A binder for the translationally-controlled tumor protein homolog of Aspergillus oryzae faces a site of mixed chemistry. A helical stretch presents lysines, whose long hydrocarbon stems end in positive charges, among alanines, a glycine and a glutamate. The neighboring loops set aromatic and aliphatic side chains beside acidic groups and exposed backbone. The problem is to cover the nonpolar surface while leaving each polar group either a partner or access to water.

The target sequence is: MIIYKDILTGDEIISDAFNLKEVDNILWEVDCRNITIGDENIQLEGANPSAEGEDDDAGGAGNAEQVLDIKHNFRLNDYPKLEKDEYKKAIKGYMKKVLAKLEEKKAPEETIKEFKENAQTALKRILANYKDYDVLVGESFGADAMHILINYREDGVTPYATFWKHGLEEYKV

The starting design, an 88-residue minibinder, is: SDEGFEKLSGEDQKIVLRAREVLDELLEAAEEAYKKDPVYEGSVIGVKINMRLLKYGTPEQAEKIINSAERTIPEIREFLAKEEAAEQ

Computed backbone of the complex, before any changes:
């Protein structure tokens, strides 16, 4: 199992236990699902449809807590959604820090080039869809944390998370 | 809100107040670092966001913020000390 840490904060934020889909040579997208926690274990409820907060019960938030699997597994925190212009400043500051960290760690020139060349295209697409995102950050609430973007797939029911590939550092478990 | 804060236990109120103090210290350090190196722009923005979050946050969020800031403040102050020495 490979754990991926936020290279700026050191928080563990995703792993290869999830299907990591590369997008635009610079992003990873991860399909997620809501899980139920409460009187039961945090394990998957799929084999037993009668779990608390059941999918059949649209108001199932009454007794059991539903939470995104990656949020629970990596102790991620909800983060306030910034106004678009404020986000644009924040993400540009983040990108400067990531680039500086890659250079400090002497990342391969091709890795640095990949980040520089693809960042603007990815940012343009994110900003175009910005209204649709919620944001999570790593456990530490670090001021430099990656903003993990949460949206739904076009089916309207599959949540997915977007990570900056170059803002992740591998840690083999 | 102030109403949420007043409903907290006295212990939890102390945690939230401590987080506010630590964030003020972190902001001062981060703004000074930003004056010397543009790479700290994101840090300043992130601290200001955390200050806004804390106004309506829980004691658990406040405790996480304290722990993160207490690790980060020394790192920034070390950077500032190195920059001051280099200017001498």

All structures and outcomes described here are computed predictions, and none has been checked by experiment.

The binder meets the site with its third and fourth helices. On helix 3, V39 rests against target K97, I45 against target K89 and A90, I49 against target Y79, P80 and L82, and L53 against target P80 and F141. Between these nonpolar residues, S43 hydrogen-bonds to target D144, N50 hydrogen-bonds to the backbone of target F141, and R52 forms a salt bridge with target E86. On helix 4, K64 hydrogen-bonds to target N77 and leans on F141, while S68 touches target S140. Substitutions always refer to the binder, and each mutant is made from, and compared with, the best design so far.

The first mutant, I45W+G46E, has a negative predicted effect. No reliable pose emerges, so its contacts are unknown. Both substitutions add bulk to helix 3: tryptophan replaces the isoleucine lying on target K89 and A90, and glutamate replaces a glycine that grazes target Y79 and A143. Crowding or a buried charge could be responsible.

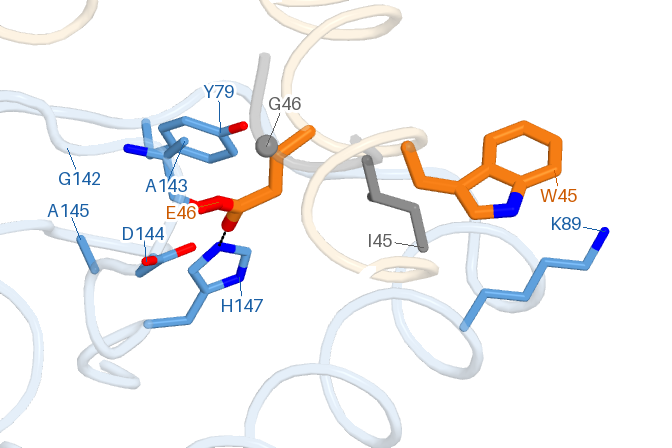
G46E+I45W near target Y79, K89, A143 and D144, with old side chains in gray, new ones in orange and target residues in blue. Here and below, any dashes link polar atoms that lie close in one sampled model; only those that persist from model to model count as bonds in the text.

For V39M+K64N, the predicted effect is also negative. The substitutions alter the helix 3 valine that meets target K97 and the helix 4 lysine that reaches target N77 and F141. This mutant cannot be placed on the target with confidence either, and the loss cannot be assigned to one position.

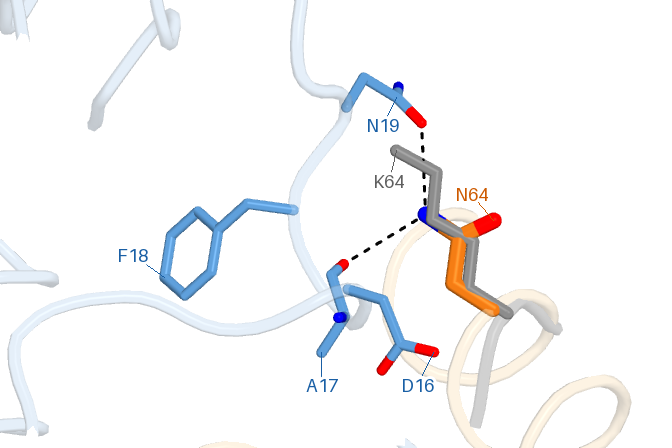
K64N with target D16, A17, F18 and N19, the old binder superimposed on the new pose.

V47E, alone on helix 3, gives a negative prediction. The valine only brushes target A143, yet with glutamate the binding arrangement becomes uncertain. The contacts do not explain this, although a carboxylate may be poorly accommodated in a place that suits a nonpolar side chain.

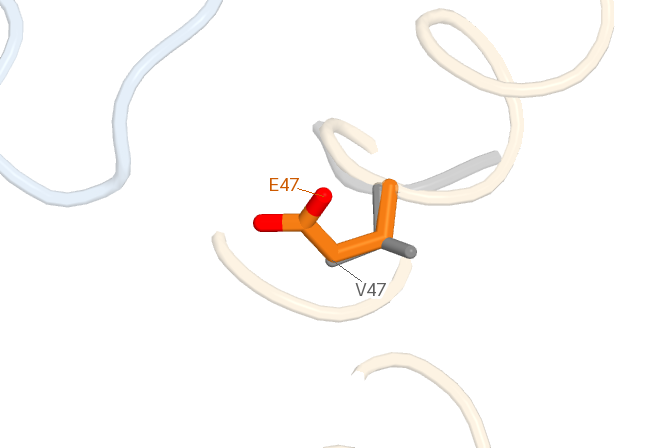
V47E, with the old binder superimposed on the new pose and no target residue near enough to draw.

V39M+L53V has a large positive predicted effect and becomes the best design so far. On helix 3, methionine extends the contact at position 39 from target K97 to K96 and A100 as well. Valine at 53 keeps the leucine's partners, target P80 and F141, with one carbon fewer. Either the wider reach of methionine or a neater fit of valine against the loops could account for the gain, and this mutant does not separate them.

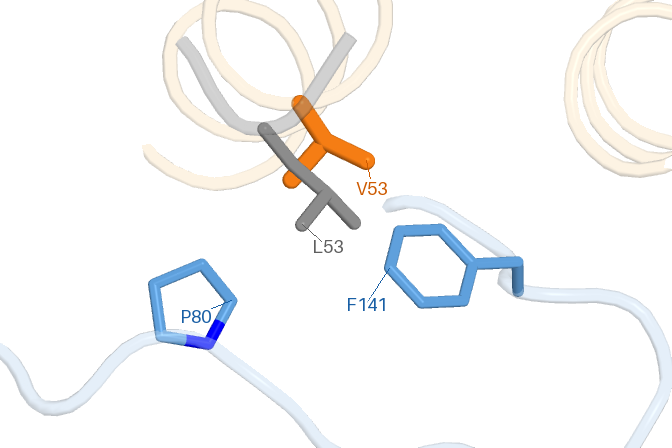
L53V beside target P80 and F141.

With Y34L+S43T the predicted effect is positive, and both substitutions are carried forward. Threonine on helix 3 retains the serine's hydrogen bond to target D144 and also packs against that residue, plausibly through its extra methyl group. Position 34, on helix 2, has no lasting contact with the target before or after, though it could act through the binder's fold. Meanwhile, binder K64 exchanges its bond to target N77 for contact with E139.

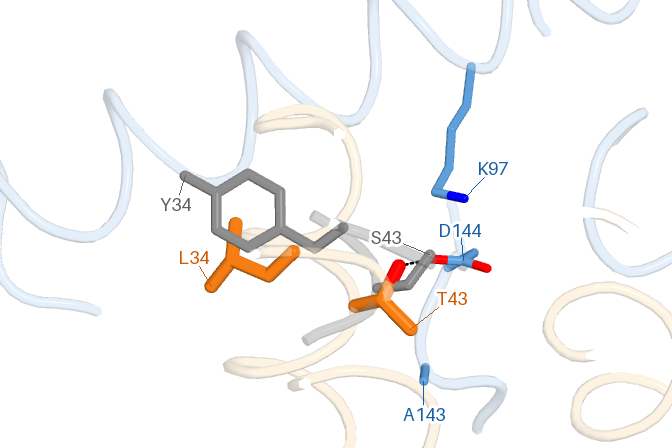
S43T+Y34L, shown with target K97, A143 and D144.

The predicted effect of M39K is strongly negative. Methionine lies along target K96 and K97, whereas the mutant adopts a different pose, with a backbone hydrogen bond between K39 and target Y171. A reasonable inference is that those lysines accept a nonpolar neighbor along their stems but repel another positive charge.

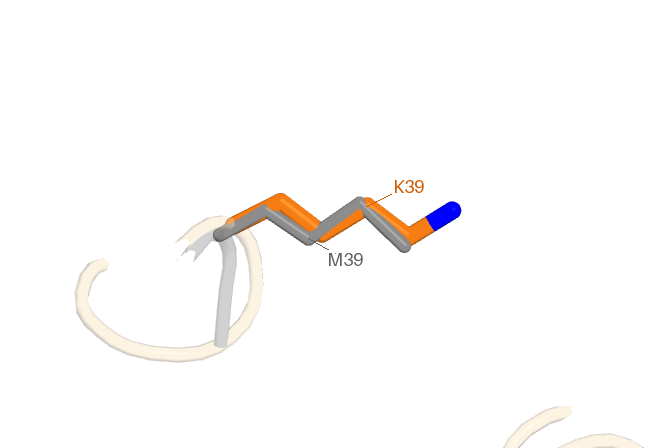
M39K, with the old binder overlaid on the new pose and no target residue within drawing range.

M39V, which restores the starting residue, has a positive predicted effect and is kept. Valine covers target K96 and K97 as methionine does, perhaps at a lower cost in lost flexibility. Binder R52 regains its salt bridge to target E86 and binder K64 its bond to target N77, while binder E41 leaves target K89. Since methionine proves dispensable, the earlier large gain probably comes from L53V. The best design so far now carries Y34L+S43T+L53V.

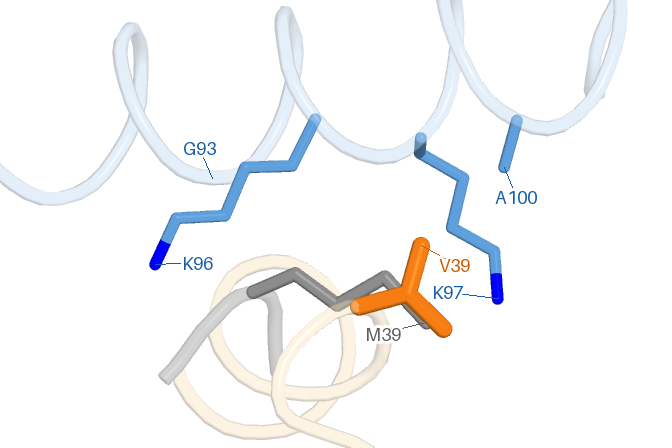
M39V among target G93, K96, K97 and A100.

I49L+K64N leaves the prediction essentially unchanged and is not adopted. Leucine occupies the same patch as isoleucine, on target Y79, P80 and L82. The shorter asparagine at 64 gives up target N77, bonding instead to the backbone of E139 and touching S140. Helix 3 picks up contacts with target Y79, L82 and K89, but others disappear, including the salt bridge of binder R52. Gains and losses may simply balance.

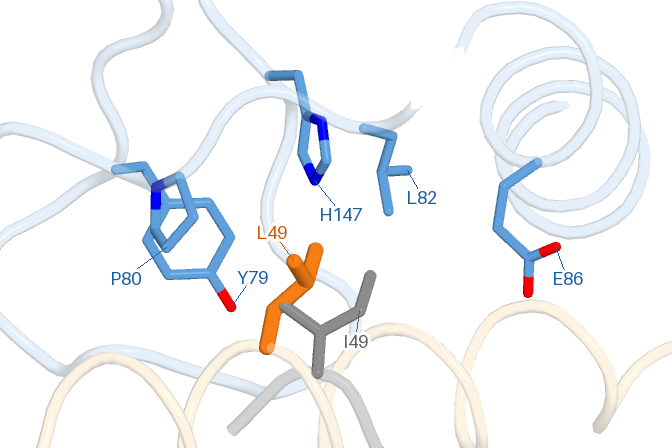
I49L with target Y79, P80, L82, E86 and H147.

For K64N by itself, the predicted effect is probably negative. Asparagine again trades the bond to target N77 for one to the E139 backbone. Binder E60 gains a salt bridge with target R75, and binder I65 meets target F141, with no evident benefit. The reach and charge of lysine may better suit a position between target N77 and acidic E139, but the evidence is tentative.

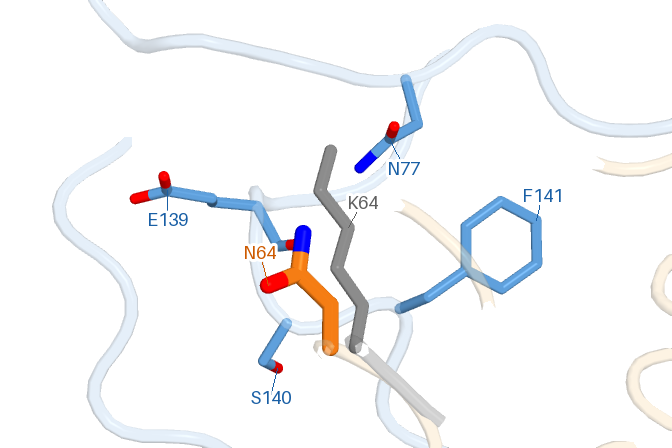
K64N next to target N77, E139, S140 and F141.

V39M+R52L comes out negative in the prediction. Methionine has the same partners as valine, target K96 and K97. Farther along helix 3, leucine cannot replace the arginine's salt bridge to target E86 and finds no persistent contact. Binder K64 also loses its bond to target N77. The missing ion pair may matter, but methionine has already fared worse than valine at 39 and could explain the result too.

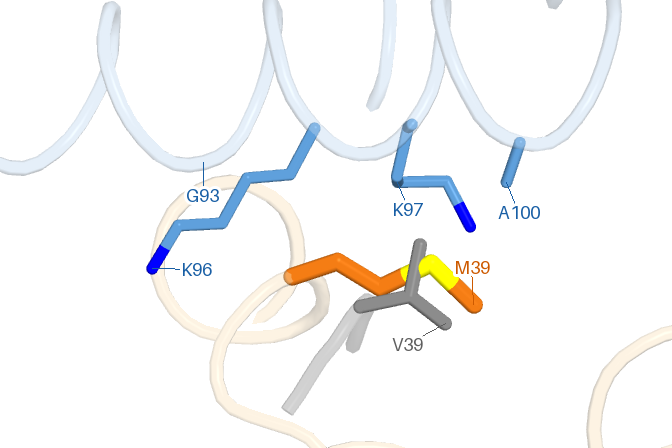
V39M against target G93, K96, K97 and A100.

A large negative effect is predicted for G46P+S68N. Proline presses on target A143, which glycine only skims, and residue 68 moves from target S140 to G142 and a hydrogen bond with the A143 backbone. Despite these new contacts, binder T43 loses its hold on target D144. Proline lacks the amide hydrogen needed within a helix, so distortion of helix 3 is a plausible cause, though S68N may contribute.

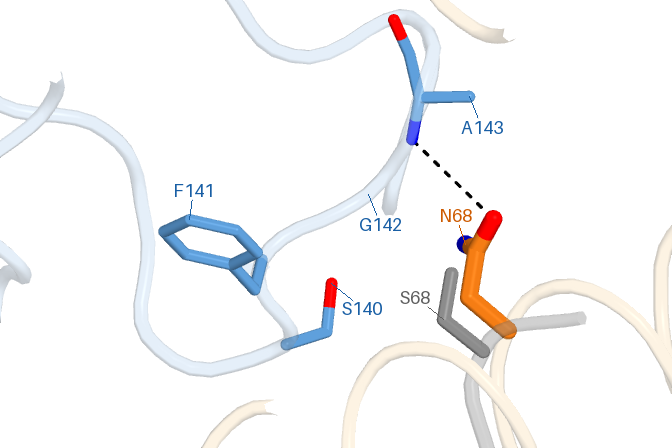
S68N alongside target S140, F141, G142 and A143.

N50L+G57I has a negative predicted effect. Leucine at 50 touches target F141 and A143, but its side chain cannot make the asparagine's hydrogen bond to the F141 backbone. Isoleucine at 57, in a binder loop, scarcely reaches target F141. Covering a backbone group without pairing it may be costly, as may replacing a flexible loop glycine with a branched residue.

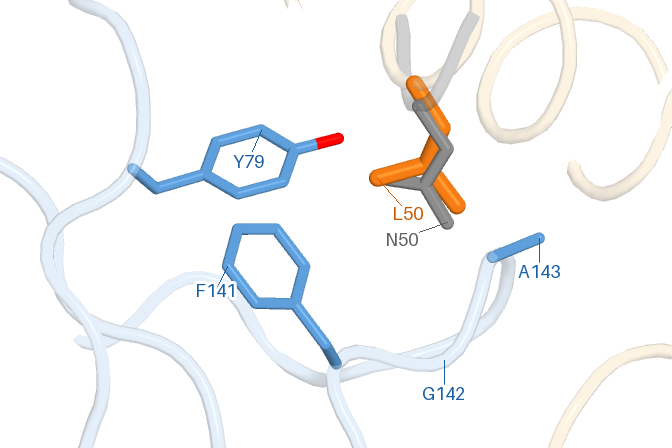
N50L near target Y79, F141, G142 and A143.

The predicted effect of I49S+V53F is neutral, and the best design so far stands. Serine releases target P80 and L82 but stays on Y79 and hydrogen-bonds to it. One helical turn away, phenylalanine adds target Y79 to the P80 and F141 that valine covers. The ring may use space that the smaller serine vacates, which would make the suitable size at 53 depend on its neighbor.

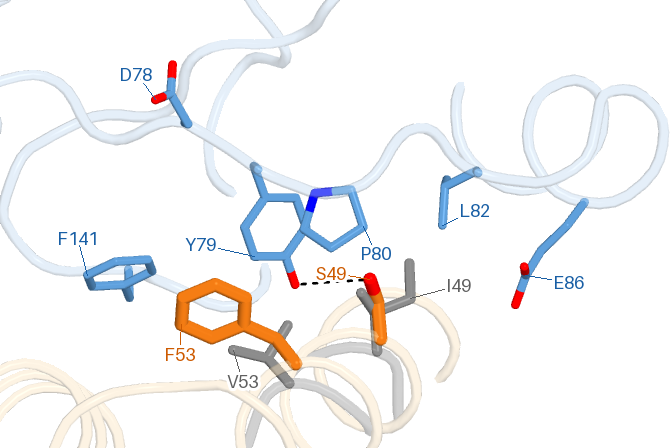
V53F+I49S with target Y79, P80, L82 and F141.

N50Q makes no appreciable difference to the prediction and is not retained. Glutamine preserves the hydrogen bond to the backbone of target F141 and extends to A143, while binder V39 loses target K96 and binder S68 loses target S140. The position appears to tolerate a longer side chain bearing the same amide.

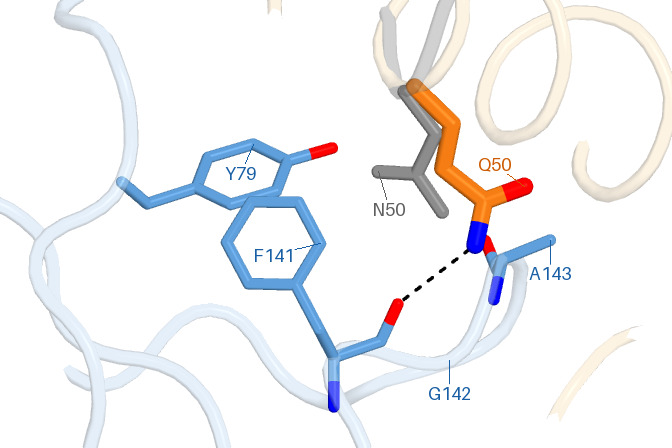
N50Q beside target Y79, F141, G142 and A143.

For Y40Q+I45Q, both on helix 3, the prediction is strongly negative. Glutamine at 40 hydrogen-bonds to target K97, which tyrosine hardly contacts. Glutamine at 45 leaves target K89 and A90 to bond with the E86 backbone, and binder R52 and K64 lose their links to target E86 and N77. New hydrogen bonds must compete with water, and these probably fail to repay the lost packing and pairing.

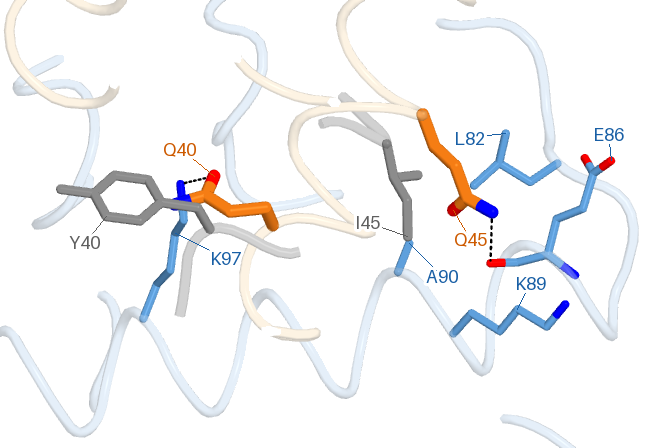
I45Q+Y40Q with target L82, E86, K89, A90 and K97.

I45Y has a negative predicted effect. Tyrosine keeps the contact with target K89 but loses A90, and binder V39 slips off target K96. This single substitution suggests that a compact aliphatic group fits beside the alanine better than a broad ring does. That preference also agrees with the mutants containing tryptophan or glutamine here.

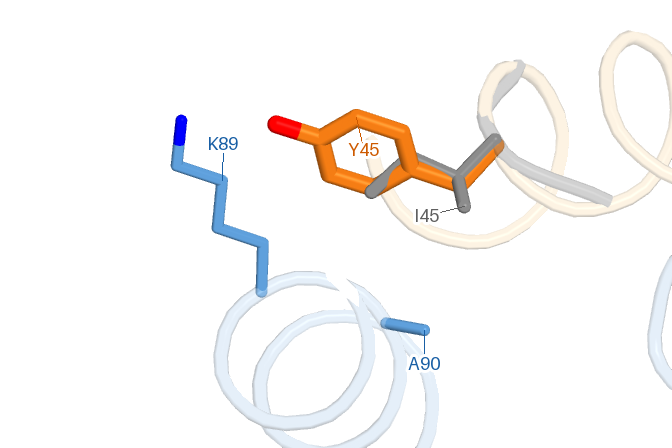
I45Y against target K89 and A90.

With G42H+N50F, the predicted effect is about neutral, and neither substitution is kept. The pose, however, changes. Position 42 on helix 3, formerly a glycine lightly touching target G93, A143 and D144, now bonds to target K5 and rests on Y171. Residue 50 leaves target F141 for M1, I3 and V173. Because this is a different interface, the result does not show that the original site accepts either ring.

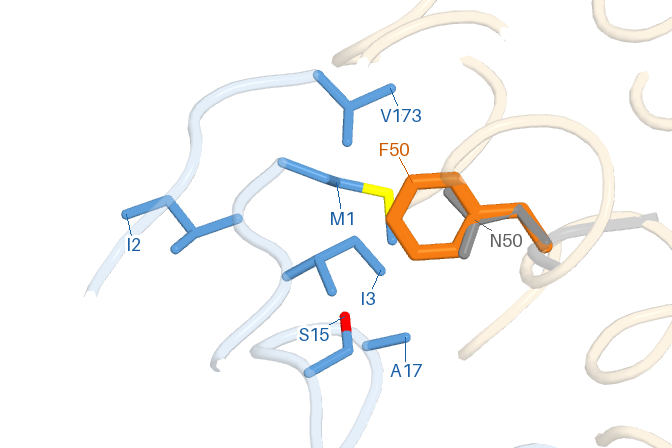
N50F with target M1, I3 and V173 and their neighbors, the old binder overlaid on the new pose.

G42N+I49Y produces a large negative predicted effect. Asparagine contacts target G93 and Y94 and hydrogen-bonds to D144. Tyrosine keeps the isoleucine's partners and adds bonds to the backbone of target P80, K81 and L82. These richer contacts do not explain the outcome. Both side chains are larger and more polar than those they replace, so strain or the cost of shedding water may be involved.

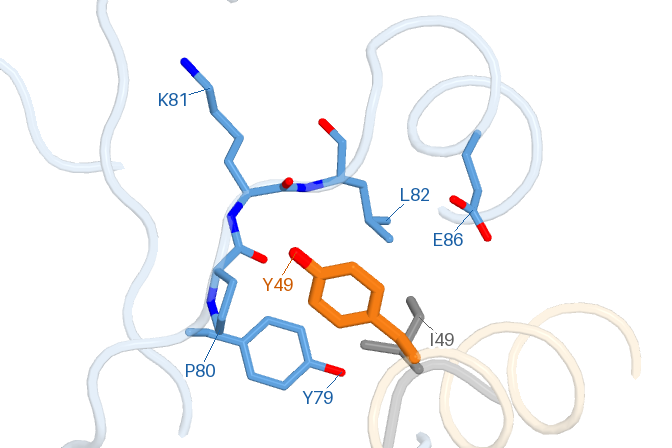
I49Y among target Y79, P80, K81, L82 and E86.

The prediction for M51K+S68N is negative. Position 51 on helix 3 has no stable target contact with either side chain, so any effect of lysine is presumably indirect, perhaps on the binder's own packing. At 68, the serine's contact with target S140 gives way to glancing approaches to S140, G142 and A143. Both mutants containing S68N fare poorly, but neither isolates it.

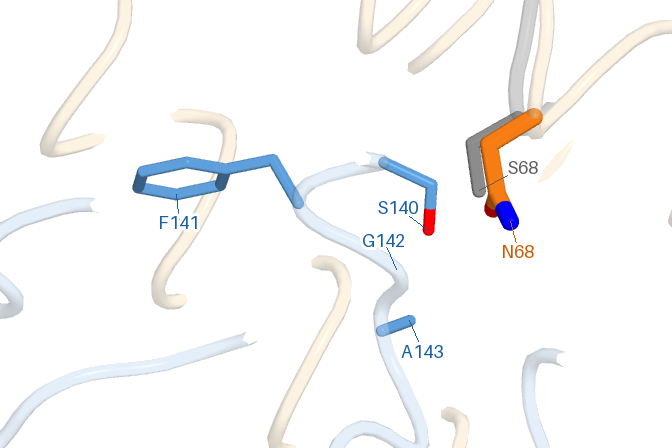
S68N near target S140, F141, G142 and A143.

The best design overall is the one reached with M39V. It differs from the start by Y34L+S43T+L53V, with a large positive predicted effect and a confidently modelled interface. In the final model, binder T43 hydrogen-bonds to target K97 as well as D144, and binder E41 forms a salt bridge with target K96.

Its sequence is: SDEGFEKLSGEDQKIVLRAREVLDELLEAAEEALKKDPVYEGTVIGVKINMRVLKYGTPEQAEKIINSAERTIPEIREFLAKEEAAEQ

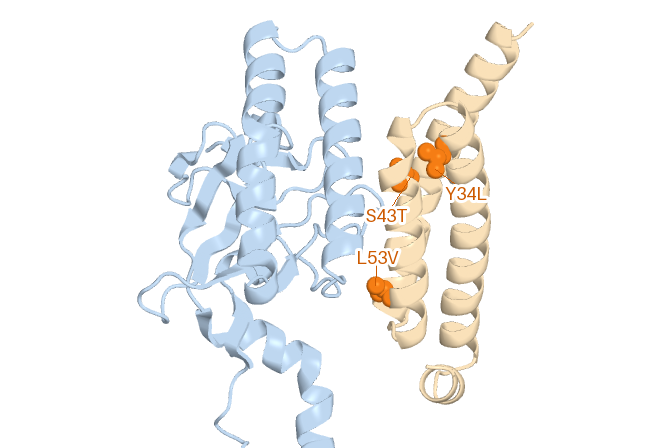
The whole final complex, with the target in pale blue, the binder in pale orange and the side chains of Y34L+S43T+L53V as orange spheres.

For this target, the predictions favor a helix that presents compact aliphatic side chains: valine at 39 on the stems of target K96 and K97, isoleucine at 45 on K89 and A90, isoleucine at 49 on Y79, P80 and L82, and valine at 53 on P80 and F141. The last two positions allow some latitude, since mutants with leucine at 49, or with serine there and phenylalanine at 53, hold level.

Around this nonpolar strip, the favored design supplies specific polar partners: threonine at 43 for target D144, an amide at 50 for the backbone of target F141, glutamate at 41 for target K96, arginine at 52 for target E86, and probably lysine at 64 for target N77, with a small serine at 68 beside target S140.

The predictions argue most directly against lysine at 39, tyrosine at 45 and glutamate at 47, and they prefer valine to methionine at 39. Less directly, because the evidence comes from paired substitutions, they favor keeping the glycines at 42 and 46 and avoiding a polar residue at 45 or leucine in place of the polar partners at 50 and 52. Additional contacts alone are a poor guide, as several mutants gain hydrogen bonds and are still predicted to fare much worse.